The target is Photosystem I P700 chlorophyll a apoprotein A2 from Pseudomonadota.

Target sequence, possibly a single domain: MLFGNNLDAINHDSRANLERIGRVLREAGLDRLRLEGHTDSYGEPDYNRELSVRRANAVAEVLISAGMRPENLEIRGLGMSKPVADNNTPDGRMENRRVAIIVPVE

Starting nanobody, numbered sequentially along the chain: QWQLVESGGGLVQAGGSLRLSCTASGFTVSLNGVGWYRQTAGNEREWVAFINVLDFKFYADSVKGRFTISRDNAKNTVYLQMNSLKPEDTAVYYCAAKQNTSGGGTIYWGQGTPVTVSS

This is the structural model for those sequences.
């Protein structure tokens, strides 16, 4: 799930996709899901950690509206600490502005 | 042993307010998410509100704008402030917390506190 620069809002098309994912995960019977928020490297680390938490929470709200139980959702904000793409390019920064939806296999 | 005890339920007229309390023992409400649920006769329990360990608050659509969940760590208590009550809010209200373990978790429930909203 990707976000715009300094944004924690979910657009209409992304919300529809998340609602679909939430229904699939609920039907699969998952009782634990981890949402990890991320930012690119632009901005202050503390601000980015808080933004990453808000991004993960925005995803959680959509998944709950699609029927997932809130007690099964773990939210983490990782700020800029775990990039997946090159922060020196606009495309890489777009890839880093994300929320990862993780099914823990424990 | 994890225990949760609800209190504050009762009879109230439509448009009125109540504050429910959920006091925990055996665990701390600052380190665990706590949810409120409600149940009417013949129906499944309905999720109402949840507060997570990061103090994020979530509400069912039917109660948004009317109900507020909060936490008092010093009293190890979670509250549900219910305003603008409607007869359809009549239910037994439960609080619950999940203890996560390897391979899943156990949900611990309180005994419930009944709320009746008269028209």
């Amino acid at each position: 799930m990707l976000f715009g620069n300094n944004l924690d809002a979910i657009n209409h098309d992304s919300r529809a996709n998340l609602e679909r994912i939430g229904r699939v995960l609920r039907e699969a019977g998952l009782d634990r899901l981890r949402l990890e928020g991320h930012t690119d490297s632009y901005g202050e680390p503390d601000y980015n950690r808080e933004l990453s938490v808000r991004r993960a929470n925005a995803v959680a709200e959509v998944l709950i509206s699609a029927g997932m139980r809130p007690e099964n959702l773990e939210i983490r904000g990782l700020g800029m600490s775990k990039p997946v793409a090159d922060n020196n390019t606009p495309d890489g920064r777009m890839e880093n502005r994300r929320v990862a939806i993780i099914v823990p296999v424990e | 042993q994890w225990q949760l005890v609800e209190s504050g339920g009762g009879l109230v007229q439509a448009g009125g307010s109540l504050r429910l309390s959920c006091t925990a023992s055996g665990f701390t409400v600052s380190l665990n998410g706590v949810g409120w649920y409600r149940q009417t006769a013949g129906n499944e329990r309905e999720w109402v509100a949840f507060i997570n360990v990061l103090d994020f608050k979530f509400y069912a659509d039917s109660v948004k704008g009317r109900f507020t969940i909060s936490r008092d760590n010093a009293k190890n208590t979670v509250y549900l402030q219910m305003n603008s009550l409607k007869p359809e809010d009549t239910a037994v209200y439960y609080c619950a917390a999940k203890q996560n373990t390897s391979g899943g978790g156990t949900i611990y429930w309180g005994q419930g506190t009944p709320v009746t909203v008269s028209s």

All structures and changes in binding described here are predictions, not measurements.

## Round 1: F50R and K98S

Together, F50R in CDR2 and K98S in CDR3 give a large predicted loss of binding. In the starting nanobody, Phe50 rests against target Pro70 and Glu71, while Lys98 lies along Glu71 and hydrogen bonds to the target's Asn72 and Asp31 backbone. The variant cannot be placed reliably, and this round cannot apportion the loss between the mutations. The start remains the running best.

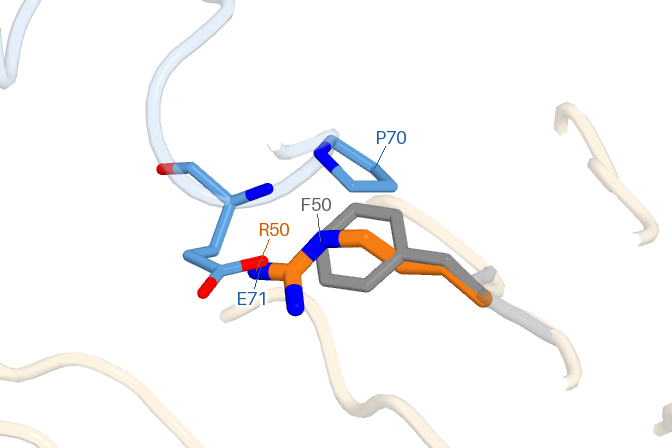
F50R laid onto the earlier pose, with the old side chain gray, the new one orange, and target Pro70 and Glu71 blue. These views use one predicted model apiece and draw its polar contacts as dashes; the text goes by what most predictions agree on, which may be fewer bonds.

## Round 2: G105P

With G105P in CDR3, predicted binding is much weaker, and the mutation is dropped. Binder Gly105 only grazes target Asp31, and the variant has no dependable bound model. Proline restricts the backbone, which may not suit the loop as it sits in this particular design.

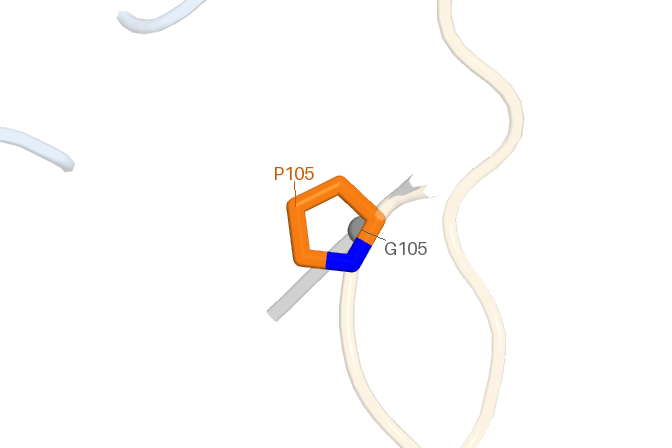
G105P, with no target residue near enough to be drawn.

## Round 3: G104T

Next door, G104T is predicted to destabilize the complex. Binder Gly104 also just brushes target Asp31, and the threonine variant's placement is uncertain. So faint a contact does not explain the loss. The glycine stays.

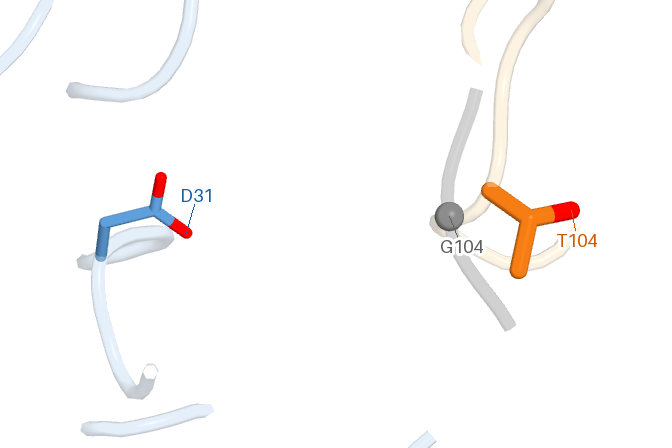
G104T beside target Asp31.

## Round 4: F56Y

F56Y in CDR2 leaves predicted binding about the same and is not kept. Like phenylalanine, tyrosine lies against Val53 and Asn57 on a target helix, and it also reaches Arg54. Elsewhere, binder Lys64 gains a salt bridge to target Glu61, while binder Lys98 loses its hydrogen bond to the target's Asp31 backbone. The site seems to accept a hydroxyl without net benefit.

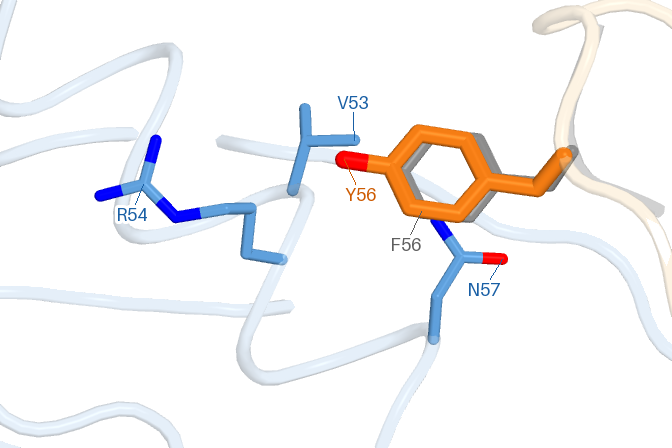
F56Y with target Val53, Arg54 and Asn57.

## Round 5: N52R

The CDR2 mutation N52R brings a large predicted loss, so Asn52 stays. This binder residue makes only glancing contact with target Ile75, and no trustworthy pose emerges for the variant. A long, charged arginine may be hard to accommodate beside that hydrophobic strand residue.

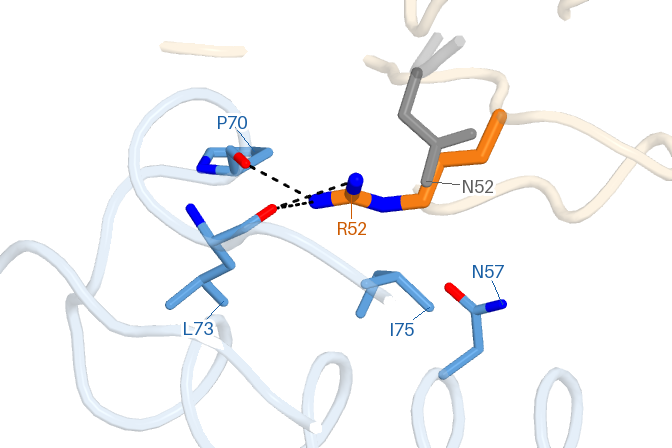
N52R with target Asn57, Pro70, Leu73 and Ile75.

## Round 6: K98Q

Predicted binding is far weaker with K98Q, which is discarded. Binder Lys98 contacts target Glu71 and hydrogen bonds to the target's Asn72 and Asp31 backbone; what glutamine does instead cannot be modelled with confidence. It can still donate hydrogen bonds, but it is shorter and neutral, suggesting that reach or positive charge matters at this acidic patch.

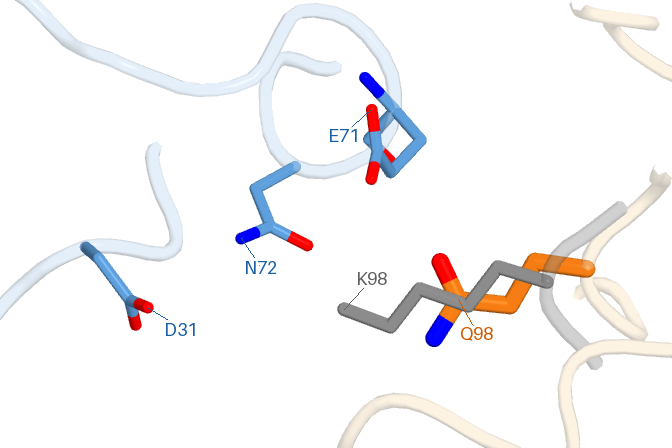
K98Q with target Asp31, Glu71 and Asn72.

## Round 7: K98S

On its own, K98S is predicted to destabilize the complex severely. There is no reliable pose, but serine is probably too short to span target Asp31, Glu71 and Asn72 as lysine does, and it too lacks the charge. This mutation suffices for a large loss like that of round 1, though F50R need not be harmless. Lys98 remains in the binder.

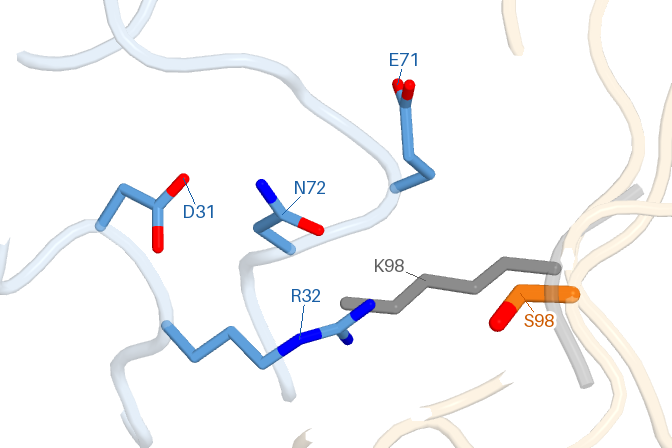
K98S with target Asp31, Arg32, Glu71 and Asn72.

## Round 8: G105K

G105K produces a large predicted loss, leaving the start as the running best. The glycine's fleeting contact with target Asp31 offers little explanation, and the lysine variant has no convincing bound arrangement. An effect on the shape of CDR3 is possible.

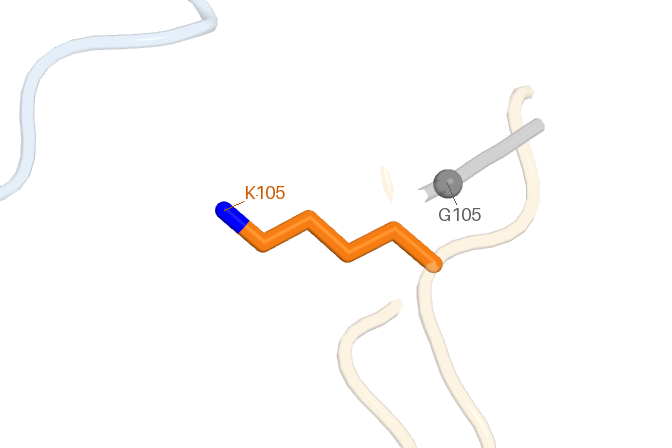
G105K, with no target residue within drawing range.

## Round 9: F56L

F56L yields a predicted gain and joins the running best. Leucine keeps the phenylalanine's contacts with target Val53 and Asn57 and adds Ile75 on the neighboring strand. Its branched side chain may fit better between helix and strand, so an aromatic ring appears unnecessary here.

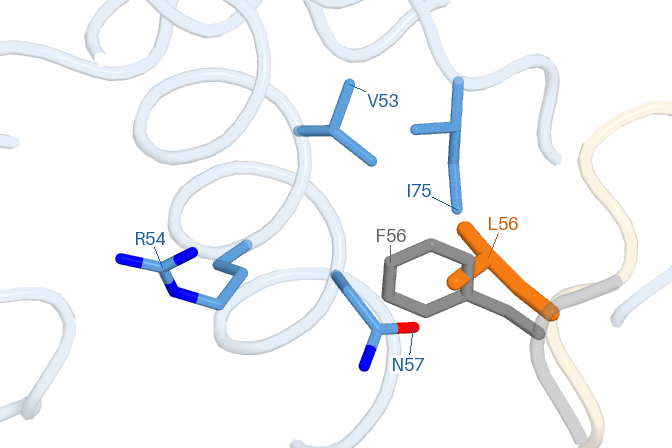
F56L with target Val53, Arg54, Asn57 and Ile75.

## Round 10: F58L

The same substitution farther along CDR2, F58L, makes predicted binding much weaker and is not retained. Binder Phe58 spreads across the target helix at Asn57, Ala60, Glu61 and Ile64. The variant cannot be positioned with confidence, but leucine plausibly covers too little of the surface that the flat ring occupies.

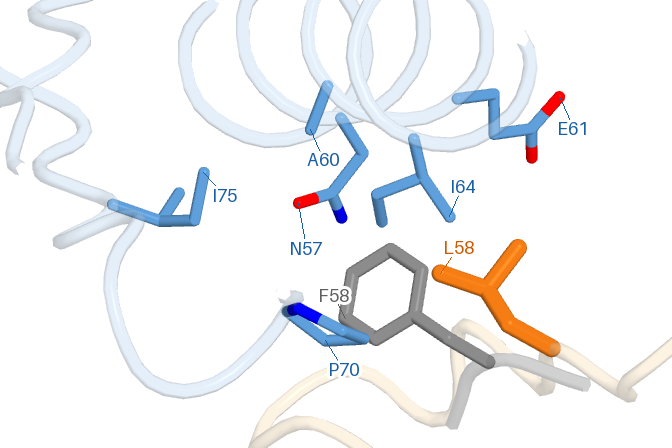
F58L with target Asn57, Ala60, Glu61, Ile64, Pro70 and Ile75.

## Round 11: N100R and G105L

Pairing N100R with G105L in CDR3 leads to a large predicted loss, and neither is kept. Binder Asn100 and Gly105 only skim target Arg32 and Asp31, respectively, and the variant's pose is unresolved. The new arginine might repel target Arg32, or leucine might disturb the loop, but their effects cannot be separated.

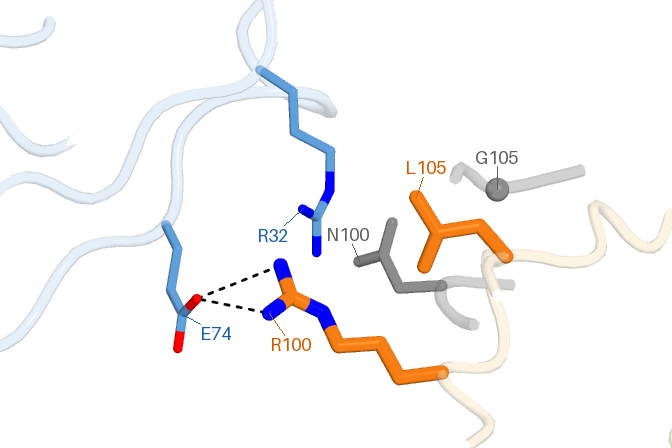
N100R and G105L with target Arg32 and Glu74.

## Round 12: I107L

I107L in CDR3 is predicted to stabilize the complex and is carried forward with F56L. Isoleucine scarcely reaches target Glu71, whereas leucine settles against it. Other packing appears too: binder Tyr37 against target Glu71, binder Trp47 against target Arg69, and binder Phe58 against target Pro70. Binder Lys98 gives up its hydrogen bond to the target's Asp31 backbone. Moving the side chain's branch point outward may let the whole face seat more closely.

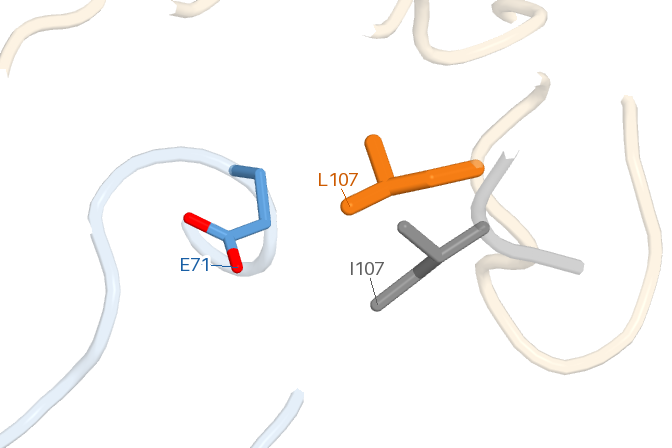
I107L beside target Glu71.

## Round 13: G104I

Predicted binding is essentially unchanged by G104I, so the running best keeps Gly104. That glycine now brushes target Arg32, and isoleucine makes similarly faint contact with target Arg32 and Glu106. A branched side chain is therefore tolerated in this design, which argues against reading round 3 as a strict need for glycine.

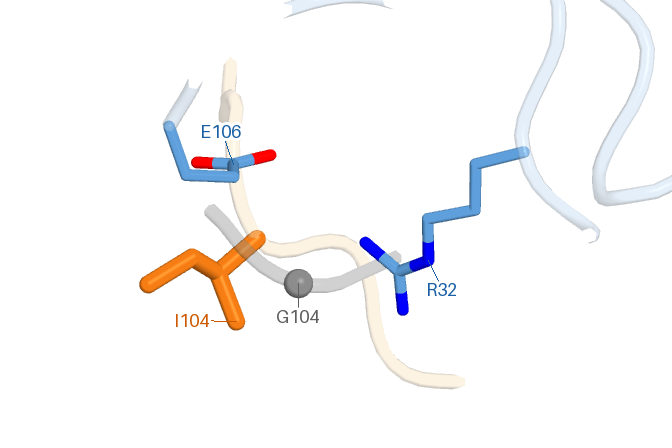
G104I with target Arg32 and Glu106.

## Round 14: F50L

A large predicted loss follows from F50L, and the binder keeps Phe50. Its ring covers target Pro70 and Glu71, while the leucine variant gives no reliable complex. Aromatic faces stack well against proline, so the likely requirement is for a ring, beyond simple hydrophobicity. That would also fit round 1.

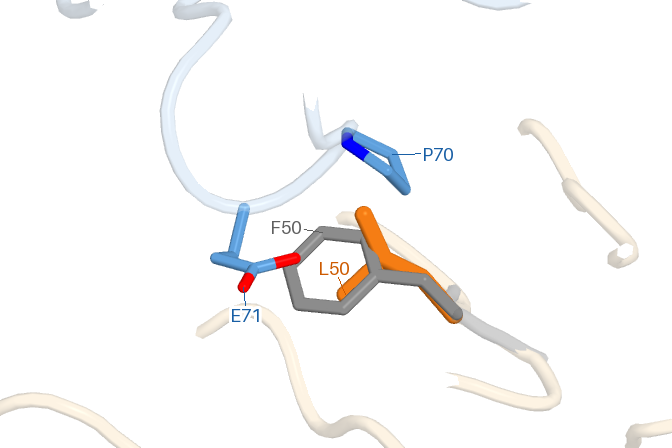
F50L laid onto the earlier pose, with target Pro70 and Glu71.

## Round 15: L54N and G105R

With L54N in CDR2 and G105R in CDR3, predicted binding is weaker, and both are dropped. Binder Asn54 trades leucine's packing against target Ile75 for a hydrogen bond to its backbone. Binder Arg105 grazes target Arg32, where the glycine now has no persistent contact. The binder's Trp47 and Leu56 also lose their packing against target Arg69 and Val53, respectively. Reduced hydrophobic contact and neighboring positive charges could each contribute.

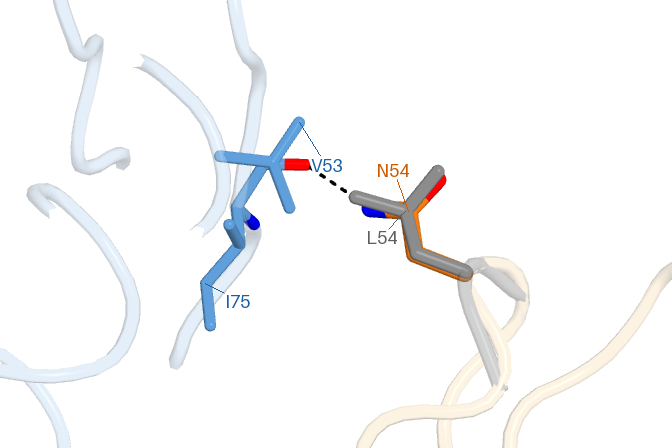
L54N with target Val53 and Ile75.

## Round 16: G105P

G105P, now on a design carrying F56L and I107L, gives a predicted gain and enters the running best. Where glycine has no steady partner, the proline's backbone accepts a hydrogen bond from target Arg32. The same mutation brings a large predicted loss in round 2. Perhaps the intervening mutations seat CDR3 differently, so that proline's rigidity now holds a useful conformation.

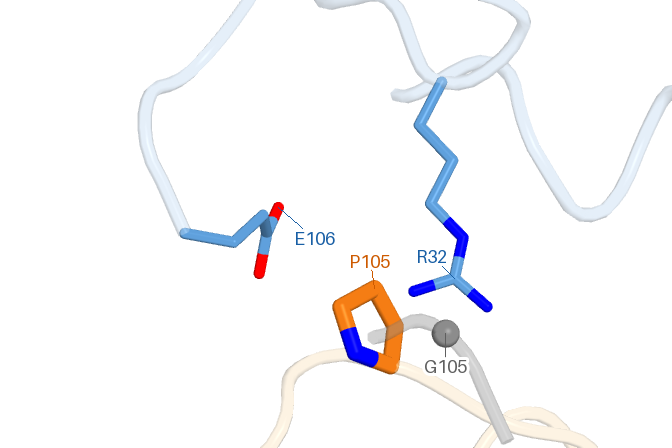
G105P with target Arg32 and Glu106.

## Round 17: L56F and F58Y

Combining L56F with F58Y makes predicted binding stronger, and both are carried forward. Restored to the binder, Phe56 keeps target Val53 and Asn57 but loses Ile75. Binder Tyr58 hydrogen bonds to target Asn57 and still lies against Glu61, Ile64 and Pro70, while giving up Ala60 and Ile75. The hydrogen bond is an attractive explanation, given round 9's preference for leucine at 56, but neither mutation is tested alone on this design.

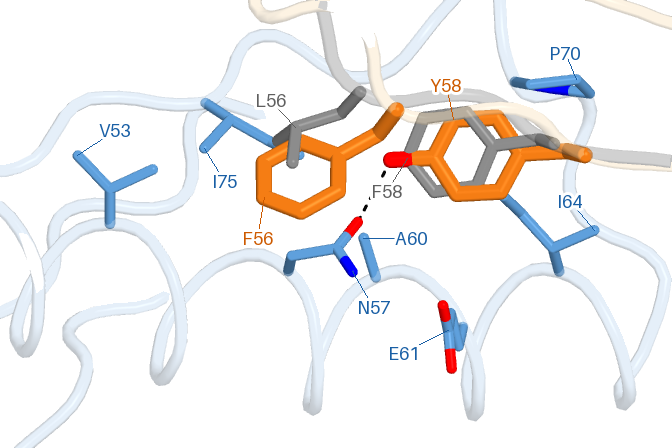
L56F and F58Y with target Val53, Asn57, Ala60, Glu61, Ile64, Pro70 and Ile75.

## Round 18: Y58W

Y58W is predicted to destabilize the complex, so the binder retains Tyr58. Tryptophan still hydrogen bonds to target Asn57 and contacts Ile64 and Pro70, but exchanges Glu61 for Ala60 and Ile75. Binder Trp47 also loses its packing against target Arg69. The larger ring may shift the interface enough to outweigh its new contacts.

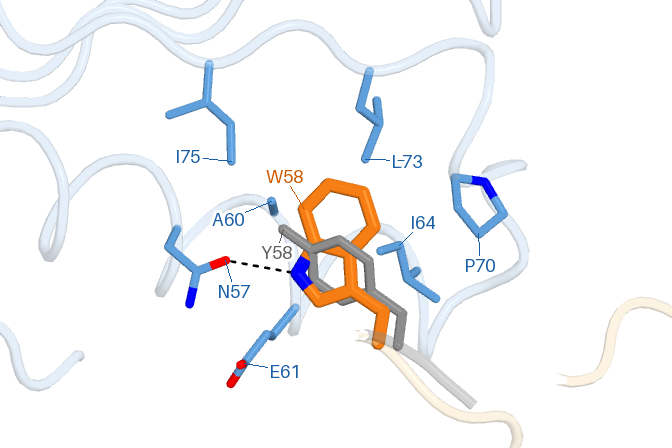
Y58W with target Asn57, Ala60, Glu61, Ile64, Pro70, Leu73 and Ile75.

## The overall best and what the predictions favor

The overall best is the round 17 design, whose predicted binding is far stronger than the start's and whose interface is modelled with confidence. It differs from the start by F58Y, G105P and I107L.

Final sequence: QWQLVESGGGLVQAGGSLRLSCTASGFTVSLNGVGWYRQTAGNEREWVAFINVLDFKYYADSVKGRFTISRDNAKNTVYLQMNSLKPEDTAVYYCAAKQNTSGGPTLYWGQGTPVTVSS

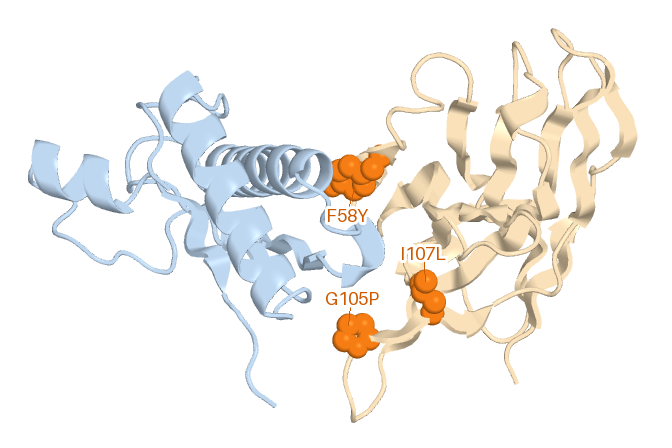
The final complex, with the target pale blue, the binder pale orange, and side chains that differ from the start as orange spheres.

The predictions favor an aromatic face over target Ile64, Pro70 and Glu71, built from the binder's framework residues Tyr37 and Trp47, neither of them varied, along with Phe50 and a ring at 58. Tyr37 hydrogen bonds to target Glu71, and Tyr58, in the best design, to target Asn57. Beside them, binder Leu54 covers target Ile75, and binder position 56 accepts leucine or an aromatic ring against target Val53 and Asn57.

In CDR3, they favor Lys98, which in the final model lies along target Glu71 and hydrogen bonds to its backbone, and Leu107 against the same glutamate. Binder Pro105 ends up resting against target Arg32, though its predicted benefit depends on the surrounding sequence.

The binder changes to avoid are leucine at 50 or 58, tryptophan at 58, arginine at 52, and shorter, neutral residues at 98. Every variant with a long side chain at 105 shows a predicted loss, although only lysine is tested alone, and neither threonine nor isoleucine at 104 offers a predicted gain.